The surface this nanobody covers on its target, a DUF3168 domain-containing protein from Micrococcales, is made up of a helical stretch near the N-terminus, the glycine-rich loop that follows it, one strand residue and a histidine-arginine pair from a distant loop.

Target: MIGDVELTTILCSEIGALEGRQWGGAGTYPESVVGVFYGRIESSPDRAVGVAVYDTADDARDYVRARRVQVRSRGARDDPAGADALADEHVPLLVGLSRHRGLLHVEWLSSARLGADDNGREERTDNFLITLDNEEAS

Starting nanobody: QVQLVESGGGLVQAGGSLRLSCAASRSDIKVHMMGWYRQAPGKQRELVADISSGGRTYYADSVKGRFTIARDNAKNTAYLQMNSLKPEDTAVYYCNAVIEDGGILALWGQGTQVTVSS

The two are predicted to dock like this:
């Protein structure tokens, strides 16, 4: 079964494949890209996306494994739509990952807008329920 | 400090084969995912293939059936066998590994040029 590190890495890789985004790299990300992070977003670049698994939702009766995942989006400084614009791209991408790399279904649950941080960068979270392929049962 | 040591690139004719290798410099650490991305001039870096510590593999559609990824967990080393190479496979190939060293870190190799001539 896919573990939390593997699941998070898959999601980071998929989000990082969007135009203008980068997942992983030596040193810091260029300010010109949207940096994709495992878990905590760093102070730079301004535009950033972080991915974290924050809860389990397994259903042993159906041999179904599920995880709750949060994606945090941070826009450019003084850009009121910045976080929303990022999420507009990666939310449909993630929902579309059904039957991909062991993900049976990806359901968007909710979003929350967190307002601007101390540098005027808007932040937003999006929460997902991800159902995983149970390799032992299937 | 952990480094990724890459080898195996080069120039090859279309239809030929190459085998890339990527080794973590330490064998006493947990390595979760290992794999390769590639980047051609003027294009975005794309995932080619990866493999979990448990042996679960993924391949991009463009390389399925031609490329095979494997790993040796005792050596923390991954291998990418690239068969039936095409000019469109020409790119710099970057090894990637997700390691656990107190926290989760994504490491990248310096890249290996693969050139496929027609």
């Amino acid at each position: 079964m896919i573990g939390d590190v593997e699941l998070t890495t898959i999601l980071c890789s998929e989000i990082g494949a969007l135009e203008g985004r980068q997942w992983g790299g030596a040193g810091t990300y260029p300010e010109s890209v949207v940096g994709v992070f495992y878990g905590r977003i760093e102070s730079s670049p301004d535009r950033a996306v972080g991915v974290a698994v924050y809860d389990t939702a397994d259903d042993a009766r159906d041999y179904v494994r599920a995880r709750r995942v949060q994606v945090r989006s941070r826009g450019a400084r003084d850009d009121p739509a910045g976080a929303d614009a990022l999420a507009d791209e990666h939310v449909p991408l993630l929902v579309g990952l059904s039957r991909h790399r062991g993900l049976l279904h990806v359901e968007w649950l909710s979003s929350a807008r967190l307002g601007a941080d101390d540098n005027g960068r808007e932040e937003r979270t999006d929460n997902f329920l991800i159902t995983l392929d149970n390799e032992e049962a299937s | 400090q952990v480094q990724l040591v890459e080898s195996g690139g080069g120039l090859v004719q279309a239809g030929g084969s190459l085998r890339l290798s990527c080794a973590a410099s330490r064998s006493d650490i947990k390595v979760h995912m290992m794999g390769w991305y590639r980047q051609a001039p003027g294009k975005q870096r794309e995932l080619v293939a990866d493999i979990s510590s448990g042996g679960r593999t993924y391949y991009a559609d463009s390389v399925k059936g031609r490329f095979t990824i494997a790993r040796d967990n005792a050596k923390n080393t991954a291998y990418l066998q690239m068969n039936s190479l095409k000019p469109e496979d020409t790119a710099v190939y970057y090894c990637n590994a997700v390691i656990e060293d107190g926290g989760i870190l994504a490491l990248w190799g310096q890249g290996t040029q693969v050139t496929v001539s027609s």

Numbering runs sequentially along each chain, with no antibody scheme applied. On the target, the helix presents Val5, Glu6, Thr9 and Ser13, the loop carries Trp23, the strand supplies Tyr38, and the distant pair is His100 and Arg101. None of these binders has been made or tested; structures and binding effects alike are predictions. The baseline is always the best design so far.

## V98I/A106G

Both mutations lie in the binder's CDR3, where Val98 rests against the target's Thr9 and Ala106 against its Trp23. Were the binder to take on the pair, predicted binding would improve, so this becomes the baseline. Ile98 only grazes target Thr9, Trp23 and Gly25, and Gly106 brushes Gly24 through Ala26. These faint contacts do not explain the gain, and neither mutation can be credited alone.

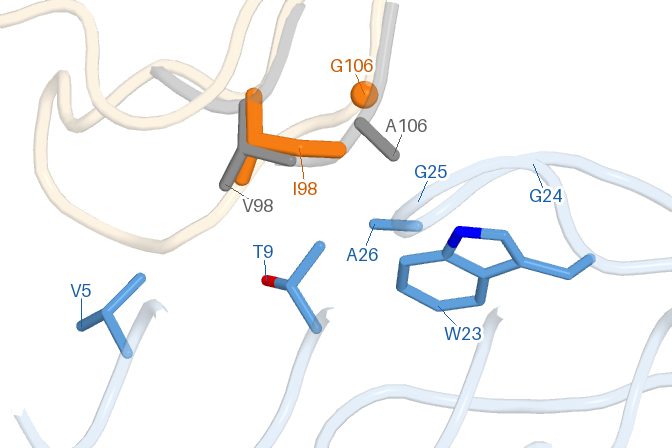
V98I/A106G near target Thr9, Trp23 and Gly24 to Ala26, with old side chains gray, new ones orange and target residues blue. Here and below, any dashes link polar atoms that lie close in one sampled model; the text counts only contacts that most of the models share.

## S52N/R56H

In the binder's CDR2, Ser52 just reaches target Glu6, while Arg56 forms a salt bridge with that glutamate and lies against Ile2. The design is predicted to underperform the baseline badly and is dropped. No reliable bound arrangement emerges. Losing the salt bridge is a plausible cause, though the two mutations are not separated here.

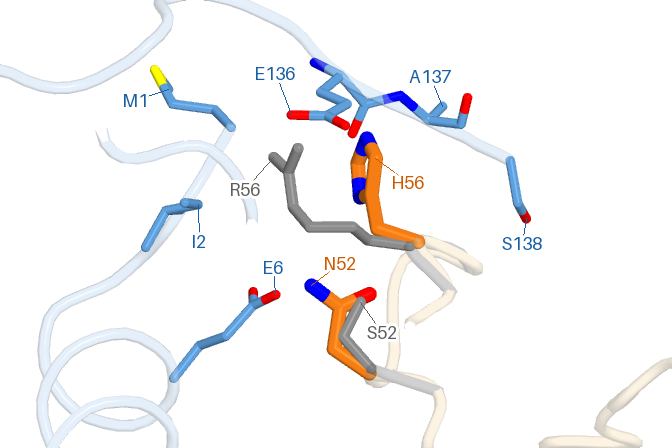
S52N/R56H laid onto the earlier design's pose, near target Met1, Ile2 and Glu6.

## L105Q

Leu105, in the binder's CDR3, makes no persistent contact with the target. After L105Q, predicted binding improves, and the mutation is kept. Gln105 has no steady partner either, so the contacts offer no explanation. A polar side chain may simply suit a position facing away from the interface.

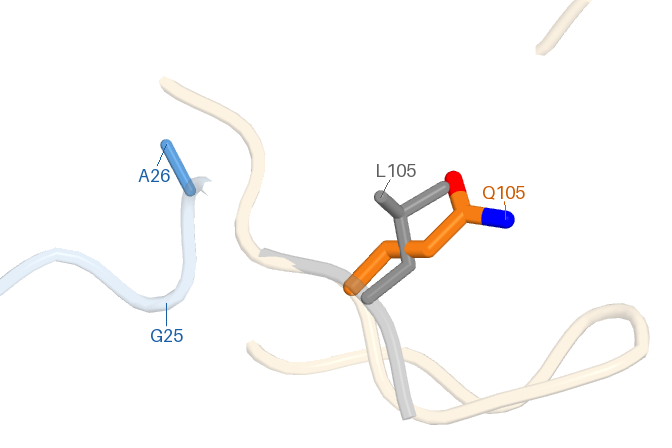
L105Q with target Gly25 and Ala26.

## G106V

The binder's Gly106 has no side chain and only skims target Gly24, Gly25 and Ala26. With valine here, modelled binding gains substantially, and the baseline now carries V98I/L105Q/G106V.

Val106 packs against target Trp23 and Tyr38, and the pose shifts. In the binder's framework, Tyr37 now leans on target Ser13 and Trp23, and Arg45 hydrogen-bonds to the backbone of Gly24, while binder Ser52 and Ile104 give up their packing on Glu6 and Val5, respectively. A compact hydrophobic group probably fills space beside the two aromatic rings and helps seat the framework.

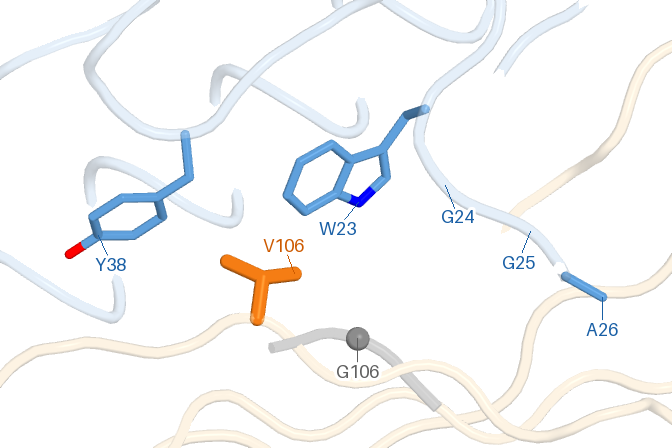
G106V with target Trp23, Tyr38 and Gly24 to Ala26.

## Y58D

Tyr58 in the binder's CDR2 lies against target His100 and Arg101. The aspartate design falls short of the baseline in the prediction and is set aside. Asp58 still touches Arg101 and adds a salt bridge to it, but loses His100. A complementary charge apparently cannot fully replace a broad ring that covers both residues.

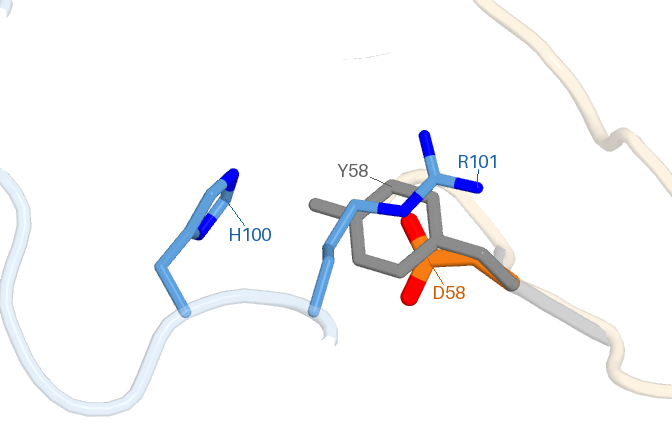
Y58D with target His100 and Arg101.

## M33H

From CDR1, the binder's Met33 reaches across Glu6 and Thr9 on the target helix. Computed binding deteriorates sharply after M33H, so methionine stays. His33 keeps only Thr9, and binder Tyr58 slips off target His100, although binder Arg45 and Ile98 gain packing on Gly24 and Tyr38, respectively. The flexible methionine likely follows the helix surface in a way that a shorter, rigid, polar ring cannot.

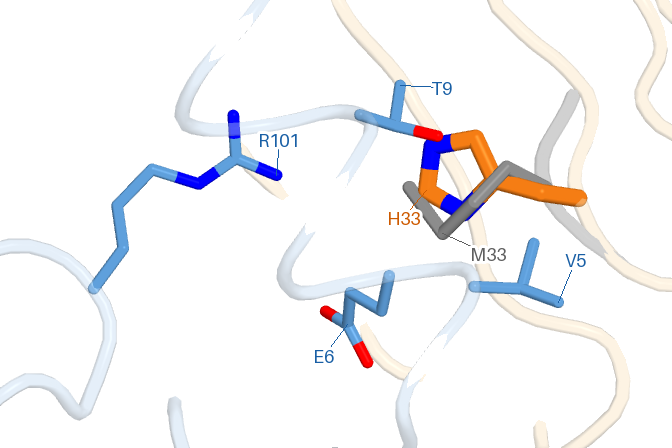
M33H with target Val5, Glu6, Thr9 and Arg101.

## H32G/V106I

The binder's His32, in CDR1, covers target Val5, and its Val106 sits against Trp23 and Tyr38. Making both mutations would bring a large predicted loss of binding, and neither is carried forward.

Gly32 has no lasting contact, whereas Ile106 keeps both aromatic partners. Binder Glu100 moves onto target Val5, and binder Arg56 picks up Met1 and Ala137. Removing the histidine is the more visible loss, but the larger isoleucine could also crowd its site, and this design cannot distinguish the two.

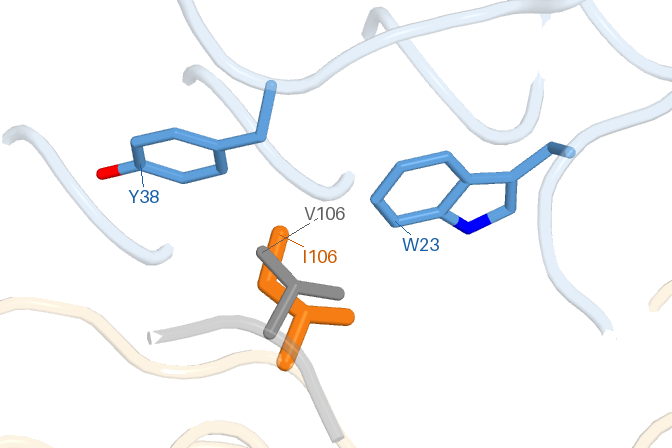
The V106I mutation with target Trp23 and Tyr38.

## D50W

Asp50, in the binder's CDR2, forms a salt bridge with target Arg101. The tryptophan design is predicted to do far worse than the baseline and is discarded. The model cannot place it on the target with confidence. Tryptophan removes the arginine's counter-charge and adds considerable bulk, and either could be responsible.

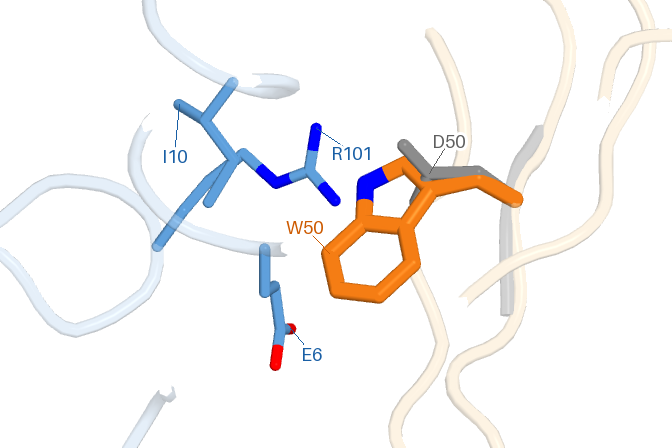
D50W laid onto the earlier design's pose, near target Glu6, Ile10 and Arg101.

## Y58Q

This mutation returns to binder Tyr58 and its packing against target His100 and Arg101. Predicted binding falls steeply after Y58Q, and the tyrosine remains. There is no trustworthy pose to inspect. Glutamine offers neither the ring nor the negative charge, which may be why it costs more than aspartate did.

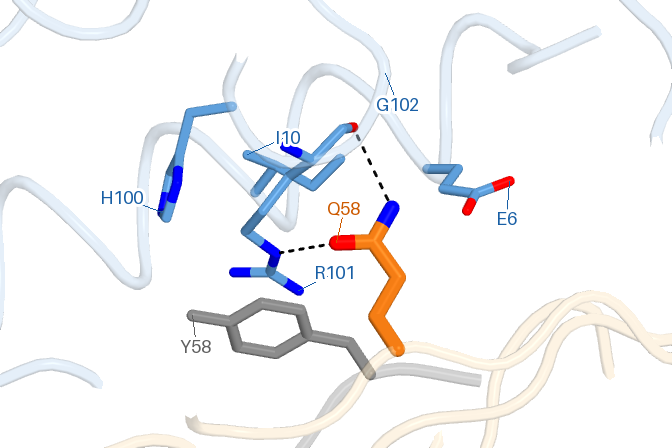
Y58Q with target His100, Arg101 and Gly102.

## S52K

In the baseline, the binder's Ser52 makes only glancing contact with target Glu6. Were it to become lysine, the expected result would be much weaker binding, so serine is retained.

Lys52 does pack against Glu6 and form a salt bridge, but it also brings its positive charge close to target Arg101. Meanwhile, binder Arg56 loses Ile2 and Tyr58 loses His100. Repulsion and crowding probably outweigh the new ion pair, a reason to look at the charges surrounding any prospective partner.

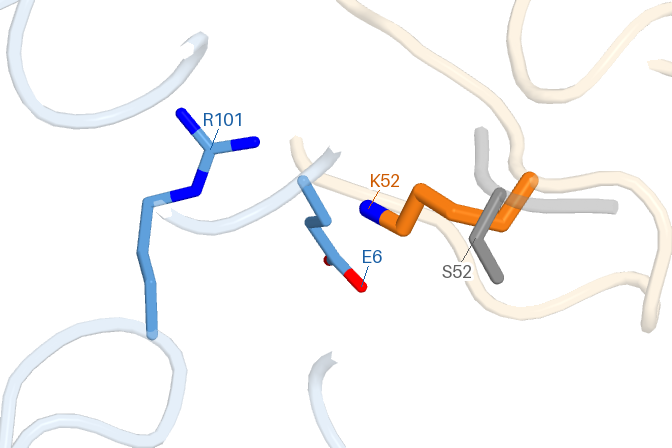
S52K with target Glu6 and Arg101.

## R56S

The binder's Arg56 now lies along target Ile2 and Glu6, salt-bridged to the latter. With serine in its place, the design underperforms the baseline in the calculation and is not kept. Ser56 has no stable contact with the target, and nearby binder Tyr58 loses target His100. Serine presumably lacks both the reach and the charge to hold this end of the helix.

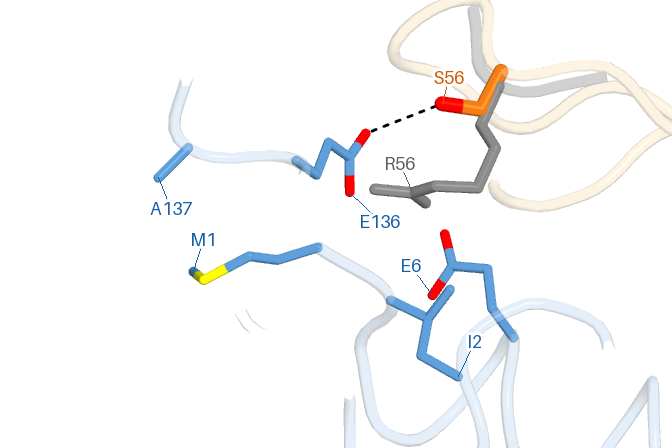
R56S with target Met1, Ile2 and Glu6.

## R56H

Histidine is now tried on its own at binder Arg56, the partner of target Ile2 and Glu6. Modelled binding deteriorates severely, leaving the baseline unchanged. No dependable complex is found. Histidine is shorter and mostly uncharged at neutral pH, so it is probably a poor partner for Glu6. This mutation could by itself account for the S52N/R56H result, which leaves the effect of Asn52 unknown.

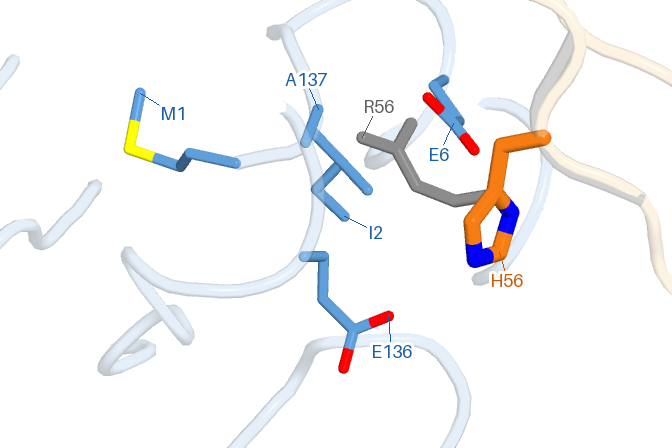
R56H laid onto the earlier design's pose, near target Met1, Ile2 and Glu6.

## I98Y

The binder's Ile98, in CDR3, has by now settled against target Val5. A tyrosine here would bring a large drop in predicted binding, so isoleucine stays. The placement of the variant is too uncertain to read contacts from. A position that accommodates valine and isoleucine may have no room for a long ring with a polar tip.

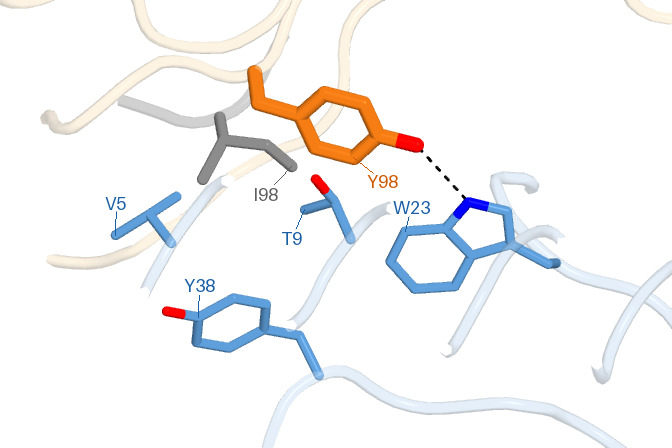
I98Y with target Val5, Thr9, Trp23 and Tyr38.

## R56F

Phenylalanine replaces binder Arg56, with its packing on target Ile2 and salt bridge to Glu6. The design is computed to fall far behind the baseline and is dropped. It yields no convincing docked structure. A hydrophobic ring might in principle suit Ile2, but it offers nothing to the charge on Glu6.

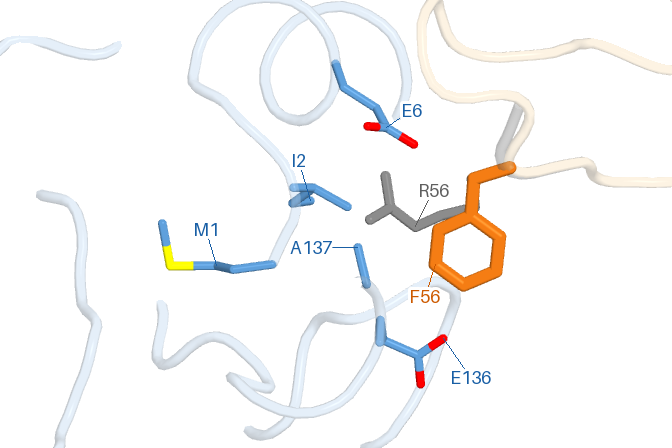
R56F laid onto the earlier design's pose, near target Met1, Ile2 and Glu6.

## R56Y

Here binder Arg56, again engaging target Ile2 and Glu6, becomes tyrosine. Predicted binding worsens greatly, and arginine is kept. The bound position is once more uncertain, so a hydroxyl seems no substitute for the charge. Every ring tried here fares worse than serine, suggesting that rigid bulk adds a penalty beyond the lost salt bridge.

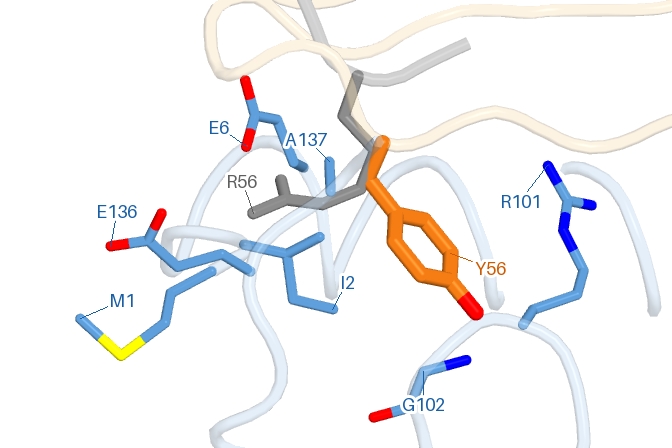
R56Y with target Met1, Ile2, Glu6 and Arg101.

## What the target wants

The best design overall is V98I/L105Q/A106V, which has a confidently modelled interface and is predicted to bind far better than the starting nanobody.

Final nanobody: QVQLVESGGGLVQAGGSLRLSCAASRSDIKVHMMGWYRQAPGKQRELVADISSGGRTYYADSVKGRFTIARDNAKNTAYLQMNSLKPEDTAVYYCNAIIEDGGIQVLWGQGTQVTVSS

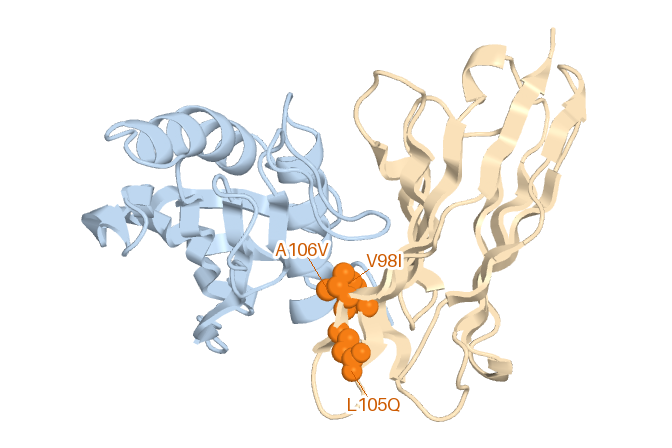
The final complex, with the target pale blue, the binder pale orange and the side chains that differ from the start as orange spheres.

The predictions favor a compact hydrophobic side chain against target Trp23 and Tyr38, with valine at binder position 106 giving the largest gain from a single mutation. Along the target helix, they favor flexible Met33 over Glu6 and Thr9, an aliphatic residue such as Ile98 by Val5, and probably His32 beside it. Glutamine is preferred to leucine at 105, for reasons the contacts do not reveal. The binder's framework Tyr37, Gln44, Arg45 and Trp108 engage the loop around Trp23, though none was mutated.

In CDR2, the predictions favor keeping Arg56 paired with target Glu6, Asp50 paired with target Arg101, and the ring of Tyr58 across His100 and Arg101, with a small residue at 52. They argue against rings at binder positions 33, 50, 56 and 98, against a positive charge near the target's Arg101, and against giving up established packing for the sake of a new salt bridge.